Arginine, long and positively charged, recurs across the helical site considered here on biogenesis of lysosome-related organelles complex 1 subunit 5 from Suillineae. Every structure and every effect on binding below came from computation, with no experiment behind it.

Target sequence: MPILPSNRKGDSLHSLEARARTTSAAVRIESTNLVEEVDAHINSAQTTLARIKELHEASCSELSARLQSNENIHTLCAAYSPLFDDVIHQRIQSVDTMKAIAHASEVEMRKSRRRLMENAKARLDGARERHKLAVDASELVKHYKALVLAN

Starting 90-residue minibinder: SDDDIIQALNNAYLDDIRDQLIQAVKQEPGIDPEVQQEMIDEIEEAIEMIKEAELDTDEIQELVDLVVEILLNLFMLNKQSIFRRQLGLN

Computed backbone of the complex, before any changes:
């Protein structure tokens, strides 16, 4: 039982169109996933920092209330609070920096895709024009040969 | 034959495109050498498929546009992968 061969021209175009749509969709999906993953990471870091700050403040308040007359412990609590605030501040700045880098990188990727598409189009249009002109010249020669042979 | 001449011109165009796409793959930064060779092999296979399909000039140009679009999408995926690594995401 013979299997009819598929139309190779139609199969090639359909296959390439499907691959182009699939790769384009993969680019868009990955872009969305990157944004979501960075946002989730930032939110998790902010939540963790907020919980650490709450625990620190509660610990310092409890210690201060119980040890009012002990100057050595009071001094240690006073020193820890600025250090803890510095660590929290540094972590918040790191999160803000990563958010800024992610946003700037996303913008640059969109610009890079646009530039790639424009450059590829320009080079392809040049190659297509040369190809079209060569084929048109060949067709003109074919018509001229046909006129001569008709004699 | 005049049809043989047009086919030769179409094949020369496709050879030119193949060479340009291969050079673009070799110039794209950050691609693992094994993946790079796979992309090159895929370009060669796609161009040979277009040559064998006995297409007219307009159909050839349409398929070449699709091959270029696919390649550019693969370059963007590579850039996104590099960006993911720079952010420490997995």
């Amino acid at each position: 039982m013979p299997i009819l061969p598929s139309n190779r021209k139609g199969d090639s175009l359909h296959s390439l169109e499907a691959r182009a749509r699939t790769t384009s969709a993969a680019v868009r999906i990955e872009s969305t996933n990157l944004v979501e993953e960075v946002d989730a990471h930032i939110n998790s870091a902010q939540t963790t920092l907020a919980r650490i700050k709450e625990l620190h403040e509660a610990s310092c308040s409890e210690l201060s209330a119980r040890l009012q007359s002990n100057e050595n412990i009071h001094t240690l609590c006073a020193a820890y609070s600025p250090l803890f605030d510095d660590v929290i501040h540094q972590r918040i700045q790191s999160v803000d920096t990563m958010k800024a880098i992610a946003h700037a990188s996303e913008v640059e990727m969109r610009k890079s895709r646009r530039r790639l598409m424009e450059n590829a189009k320009a080079r392809l249009d040049g190659a297509r024009e040369r190809h079209k002109l060569a084929v048109d010249a060949s067709e003109l020669v074919k018509h001229y040969k046909a006129l001569v042979l008709a004699n | 034959s005049d049809d043989d001449i047009i086919q030769a011109l179409n094949n020369a165009y496709l050879d030119d495109i193949r060479d340009q796409l291969i050079q673009a793959v070799k110039q794209e930064p950050g691609i693992d050498p094994e993946v790079q060779q796979e992309m090159i092999d895929e370009i060669e296979e796609a161009i040979e498929m277009i040559k064998e399909a006995e297409l007219d000039t307009d159909e050839i140009q349409e398929l070449v546009d699709l091959v270029v679009e696919i390649l550019l999408n693969l370059f963007m995926l590579n850039k996104q992968s590099i960006f993911r690594r720079q952010l420490g995401l997995n």

The starting design had no reliably modelled position on the target. All mutations were in the binder.

## Mutant 1

Mutations p.Glu52Asp in helix 2 and p.Leu63Met and p.Asn73Tyr in helix 3 changed residues with no assignable contacts. With them, the binder likely ranked below the start. Its placement stayed uncertain, leaving no structural explanation.

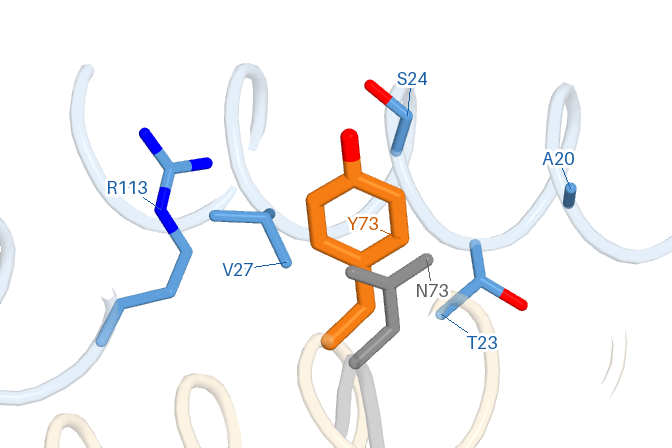
p.Asn73Tyr with target Thr23, Ser24 and Val27 (old side chain gray, new orange, target blue). In every panel, a dashed line is a polar contact in that particular model; the text counts only contacts that most of the models share.

## Mutant 2

Next came p.Leu74Ser in helix 3, where the leucine had no known partner. The predicted call was reduced binding, again without a dependable pose. Losing a hydrophobic side chain may have weakened the binder's fold.

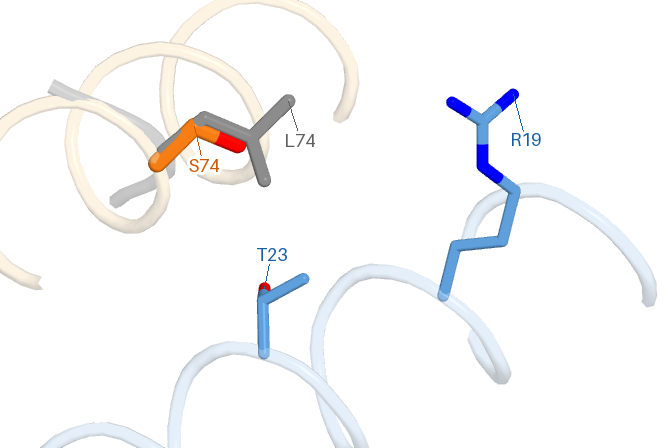
p.Leu74Ser with target Arg19 and Thr23.

## Mutant 3

Mutations p.Asp16Trp, p.Glu42Trp and p.Asp65Tyr replaced an acid in each helix, none with established contacts. The variant was expected to fall short of the start. The aromatics brought no settled pose, and their effects could not be separated.

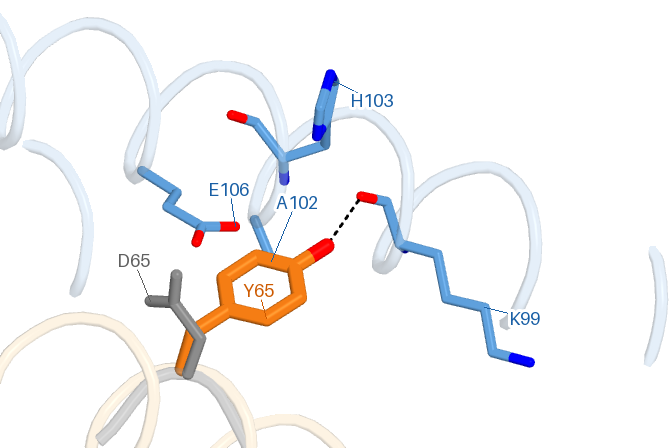
p.Asp65Tyr with target Lys99, Ala102 and His103, the old binder overlaid on the new pose.

## Mutant 4

Helix 3, still unplaced, received p.Ile70Thr, p.Asn73Tyr and p.Arg84Tyr. The binder likely ranked below the start. No trustworthy contacts emerged to show why.

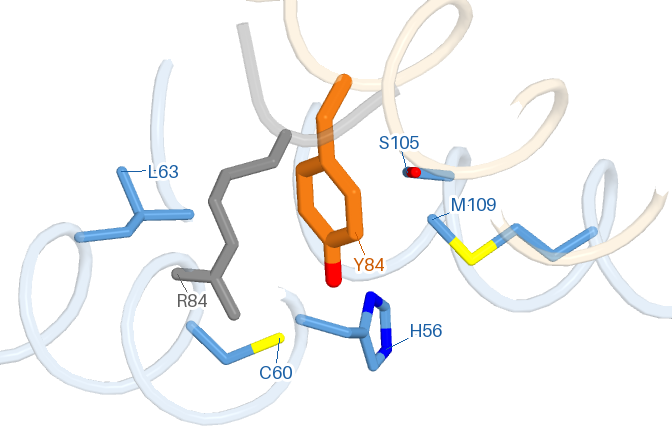
p.Arg84Tyr with target His56, Ser105 and Met109, the old binder overlaid on the new pose.

## Mutant 5

Mutation p.Phe83Leu shrank a helix 3 residue with no defined partner. Predicted binding hardly changed, and the start was retained. The leucine did settle against target Ser105 and Met109, apparently too little to matter alone.

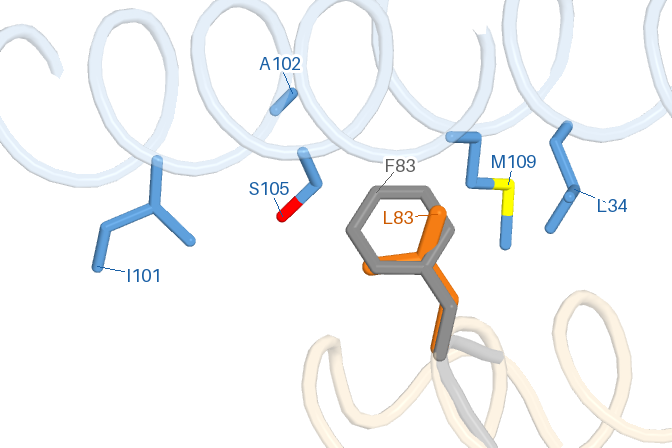
p.Phe83Leu with target Leu34, Ser105 and Met109.

## Mutant 6

Mutations p.Glu62Val, p.Asp65Lys and p.Leu77Met altered helix 3 residues whose contacts were unknown. The variant was expected to bind less well than the start. It became more positive, but its uncertain placement left the cause open.

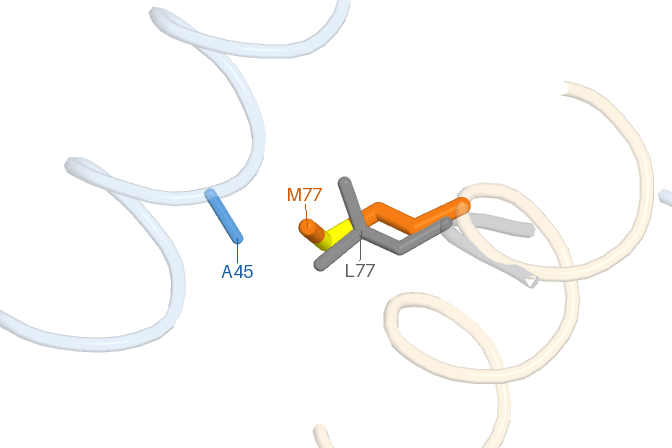
p.Leu77Met with target Ala45, the old binder overlaid on the new pose.

## Mutant 7

Mutations p.Gln61Ala, p.Leu72Met and p.Met76Ser also fell in helix 3, with no prior contacts to compare. The binder likely ranked below the start, and no credible interface appeared to explain it.

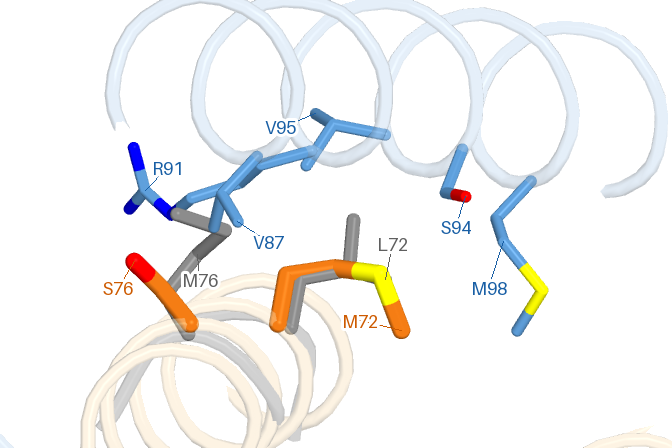
p.Leu72Met and p.Met76Ser with target Arg91, Val95 and Met98, the old binder overlaid on the new pose.

## Mutant 8

Mutation p.Gln27Glu charged a helix 1 residue that had no identifiable partner. The predicted call was greatly enhanced binding, making this the best design so far. Glu27 formed a hydrogen bond with target Asn119 and a salt bridge with target Arg123. Glutamine and glutamate are nearly the same size, so the charge probably anchored the pose.

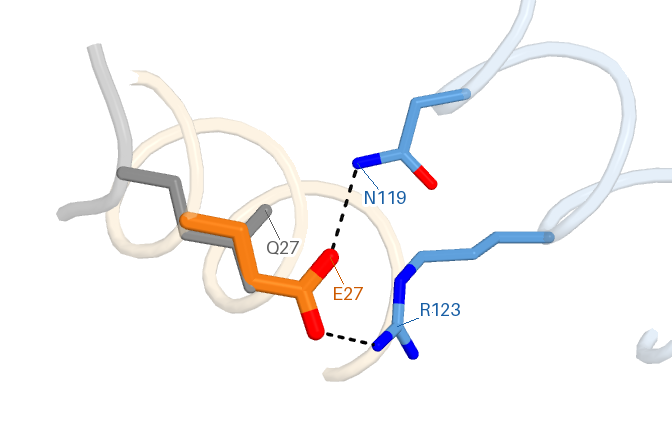
p.Gln27Glu with target Asn119 and Arg123, the old binder overlaid on the new pose.

## Mutant 9

Mutation p.Gln20Glu made the same exchange two turns earlier, where glutamine had hydrogen-bonded to and leaned on target Arg123. The variant was expected to fall far short of the best design so far. Glu20 only grazed that arginine, and binder Asp16 and Leu21 lost their packing on target Ala127 and Leu124. An acid between binder Asp16 and Glu27 may have crowded too much negative charge together.

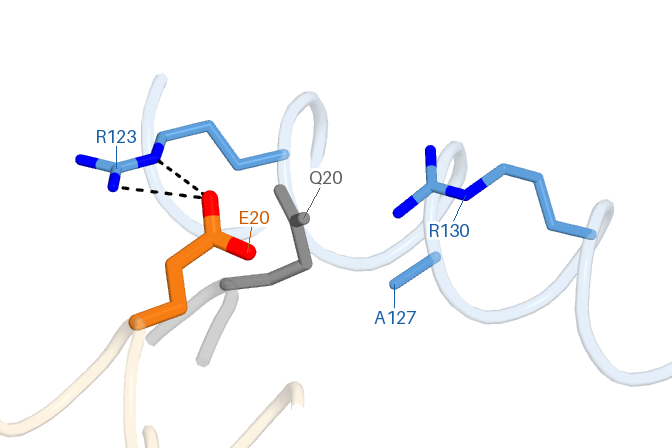
p.Gln20Glu with target Arg123, Ala127 and Arg130.

## Mutant 10

Mutations p.Leu63Glu, p.Leu66Met and p.Leu77Phe replaced helix 3 leucines. The first had touched target Ser12, Leu13 and Leu16, the second Leu16 and Glu17, and the third Ala26 and Val27. The binder likely ranked above the best design so far, and all three were carried forward.

Glu63 kept target Leu13, Met66 lay against target Glu17 and Ala20, and Phe77 retained its partners. Binder Glu69 gained a salt bridge to target Arg113, while some packing near the target's N-terminus disappeared. Helix 3 may have seated better, though no single mutation could be credited.

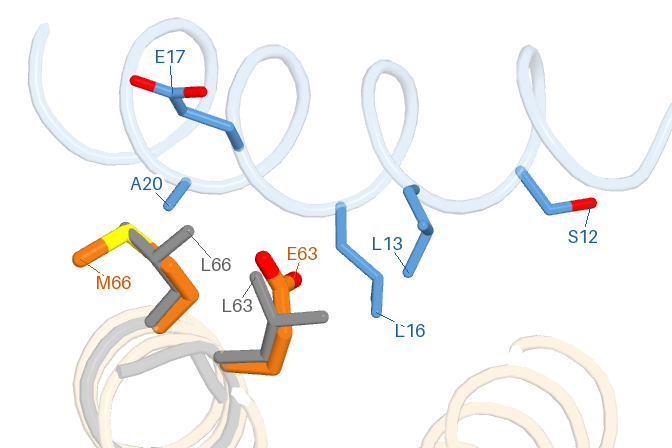
p.Leu66Met and p.Leu63Glu with target Leu13, Leu16, Glu17 and Ala20.

## Mutant 11

Mutation p.Glu27Leu removed the helix 1 acid that had engaged target Asn119 and Arg123. The predicted call was sharply reduced binding, and the pose became uncertain. Leucine can make neither polar interaction, and glutamine had also left the binder unplaced, which pointed to a need for negative charge.

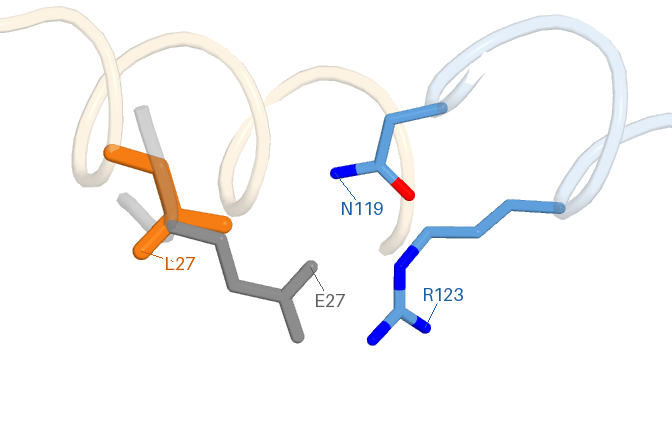
p.Glu27Leu with target Asn119 and Arg123, the variant overlaid on the earlier pose.

## Mutant 12

Mutation p.Glu54Lys reversed the charge of a loop residue with no lasting target contact. The variant was expected to roughly equal the best design so far and was not kept. The lysine found no stable partner either, which probably explained the tolerance.

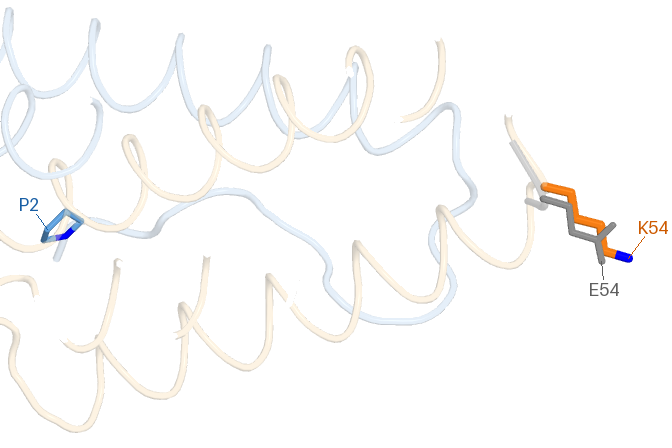
p.Glu54Lys with target Pro2.

## Mutant 13

This mutant combined p.Pro29Asp in a loop, p.Met49Phe in helix 2 and p.Glu69Gln in helix 3. The proline had touched target Arg115, the methionine target Ser12 and Leu16, and the glutamate had paired with target Arg113. The binder likely ranked alongside the best design so far, which stood.

Asp29 lost contact and Phe49 kept only target Leu16, while Gln69 touched target Ala20 and hydrogen-bonded to target Ser24. Gains and losses may have cancelled.

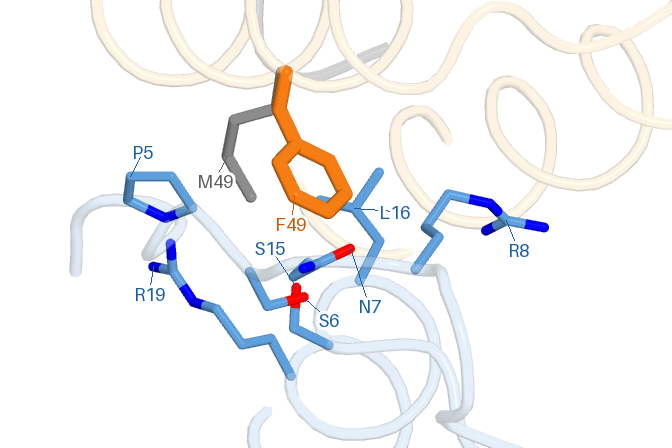
p.Met49Phe with target Ser15, Leu16 and Arg19.

## Mutant 14

Mutation p.Ile5Val in helix 1 accompanied p.Ile70Met and p.Leu72Tyr in helix 3. Ile5 had brushed target Ser138, Ile70 had rested on target Arg19 and Ala20, and Leu72 on target Arg113, Leu116 and Met117. The predicted call was much weaker binding.

Val5 changed little, Met70 kept only target Ala20, and Tyr72 only target Met117. Binder Glu69, Phe75 and Met76 all lost target Arg113, and binder Glu63 came close to the like-charged target Glu17. The bulky tyrosine might have displaced the helix, but it was not tested alone.

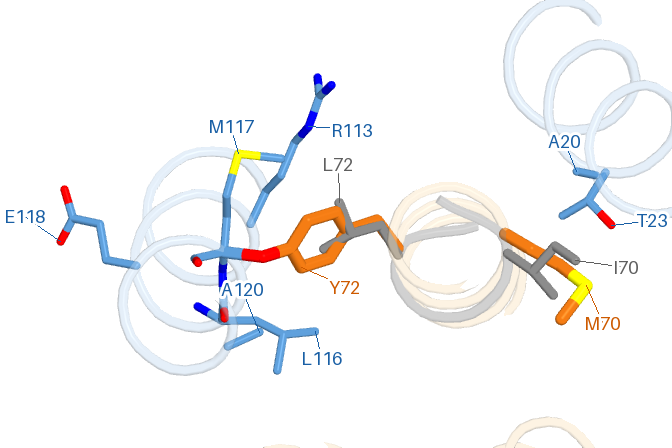
p.Leu72Tyr and p.Ile70Met with target Ala20, Arg113, Leu116 and Met117.

## Mutant 15

Helix 3 received p.Glu59Asp, p.Gln61Arg and p.Gln80His. Glu59 had lacked a regular partner, Gln61 had touched target Arg128, and Gln80 had met target Glu30 and Leu34 and hydrogen-bonded to target Ser31. The variant was expected to match the best design so far and was set aside.

Asp59 stayed free, Arg61 put positive charge against target Arg128, and His80 traded the hydrogen bond for broader packing that reached target Met109. That packing may have offset the repulsion.

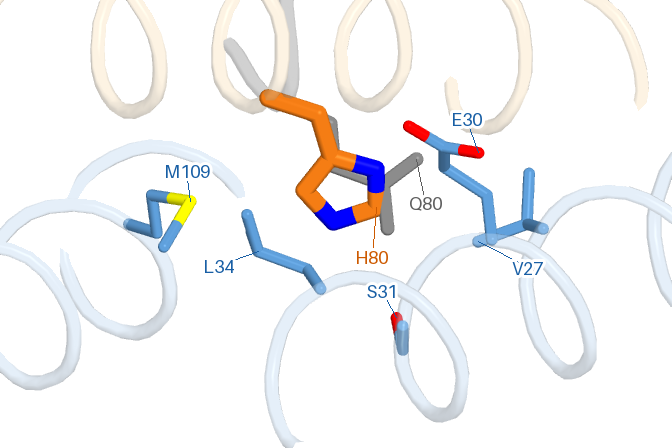
p.Gln80His with target Glu30, Ser31, Leu34 and Met109.

## Mutant 16

Helix 1 received p.Tyr13Phe, p.Ile17Leu and p.Ala24Phe. The tyrosine had lain on target Ala127, Arg128 and His131, the isoleucine on target Leu124, and the alanine on target Ala120. The binder likely ranked below the best design so far.

Phe13 kept its partners, Leu17 added target Ala127, and Phe24 spread over target Leu116, Asn119, Ala120 and Arg123. However, binder Glu27 lost its hydrogen bond to target Asn119, suggesting that the new ring intruded on the anchor.

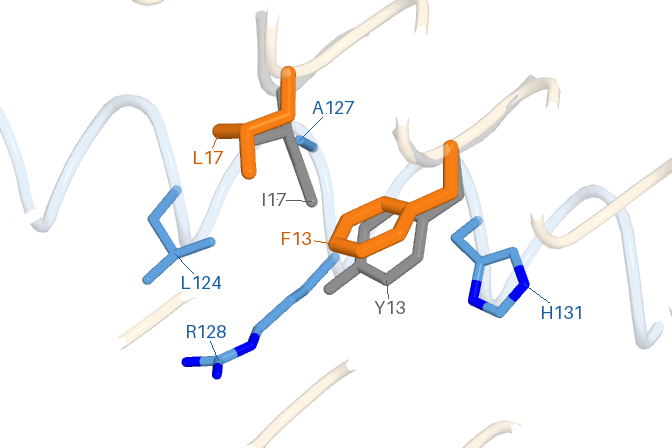
p.Tyr13Phe and p.Ile17Leu with target Leu124, Ala127, Arg128 and His131.

## Mutant 17

Mutations p.Phe75Leu, p.Gln80Ala and p.Phe83Leu shrank helix 3 side chains. Phe75 had touched target Ser112, Arg113 and Leu116, and Gln80 target Glu30, Ser31 and Leu34. Phe83 had spanned target Leu34, Val38, Ala102, Ser105 and Met109. The predicted call was enhanced binding, and this became the best design so far.

Leu75 kept target Ser112 and Leu116, Ala80 kept target Glu30, and Leu83 kept target Leu34, Ser105 and Met109. Binder Glu28 gained a hydrogen bond to target Ser112, and binder Val68 reached target Ala120. Less bulk may have let the helices nestle closer. Alone, p.Phe83Leu had been neutral, but on the starting design, so credit remained shared.

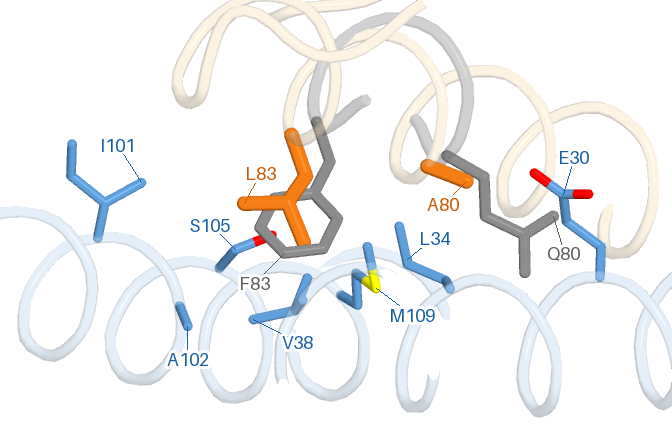
p.Phe83Leu and p.Gln80Ala with target Glu30, Leu34, Ser105 and Met109.

## Mutant 18

Mutation p.Ala24Tyr enlarged the helix 1 residue facing target Ala120. The variant was expected to fall far short of the best design so far. Tyr24 touched target Ala120 and Arg123 and hydrogen-bonded to the backbone of target Leu116. Binder Glu27 and Glu28, however, lost their hydrogen bonds to target Asn119 and Ser112. As with phenylalanine, the ring seemed too large for the space.

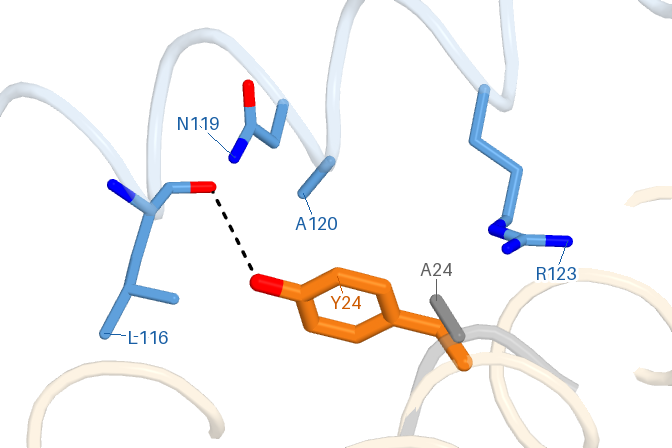
p.Ala24Tyr with target Leu116, Asn119, Ala120 and Arg123, the old binder overlaid on the new pose.

## What the predictions favored

Mutant 17 was best overall, with a confidently modelled interface and far better predicted binding than the start. It carried p.Gln27Glu, p.Leu63Glu, p.Leu66Met, p.Phe75Leu, p.Leu77Phe, p.Gln80Ala and p.Phe83Leu.

Final sequence: SDDDIIQALNNAYLDDIRDQLIQAVKEEPGIDPEVQQEMIDEIEEAIEMIKEAELDTDEIQEEVDMVVEILLNLLMFNKASILRRQLGLN

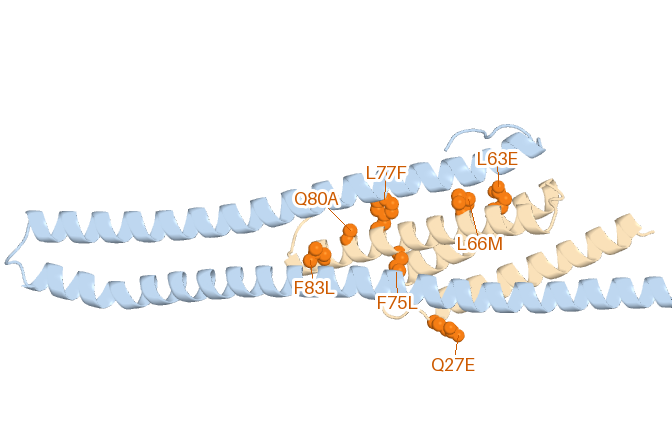
The final complex, with the target pale blue, the binder pale orange and changed side chains as orange spheres.

The predictions most clearly favored glutamate at binder position 27, facing target Asn119 and Arg123, with neutral glutamine at 20 and small alanine at 24. Binder Tyr13, Ile17 and Leu21 extended this face over target Leu124, Ala127 and His131.

On helix 3, the favored combinations had methionine at 66, phenylalanine at 77, alanine at 80 and leucines at 72, 75 and 83. These covered target Ala20, Val27, Glu30, Leu34, Met109 and Leu116. Binder Glu28, Glu42, Glu45 and Asp65 paired with target Arg115, Arg19 and Lys121, though these bridges were not tested individually.

The changes to avoid were an uncharged residue at binder position 27, an acid at 20, an aromatic at 24 and, less certainly, tyrosine at 72. In these models, extra contacts did not pay when they disturbed the polar anchor.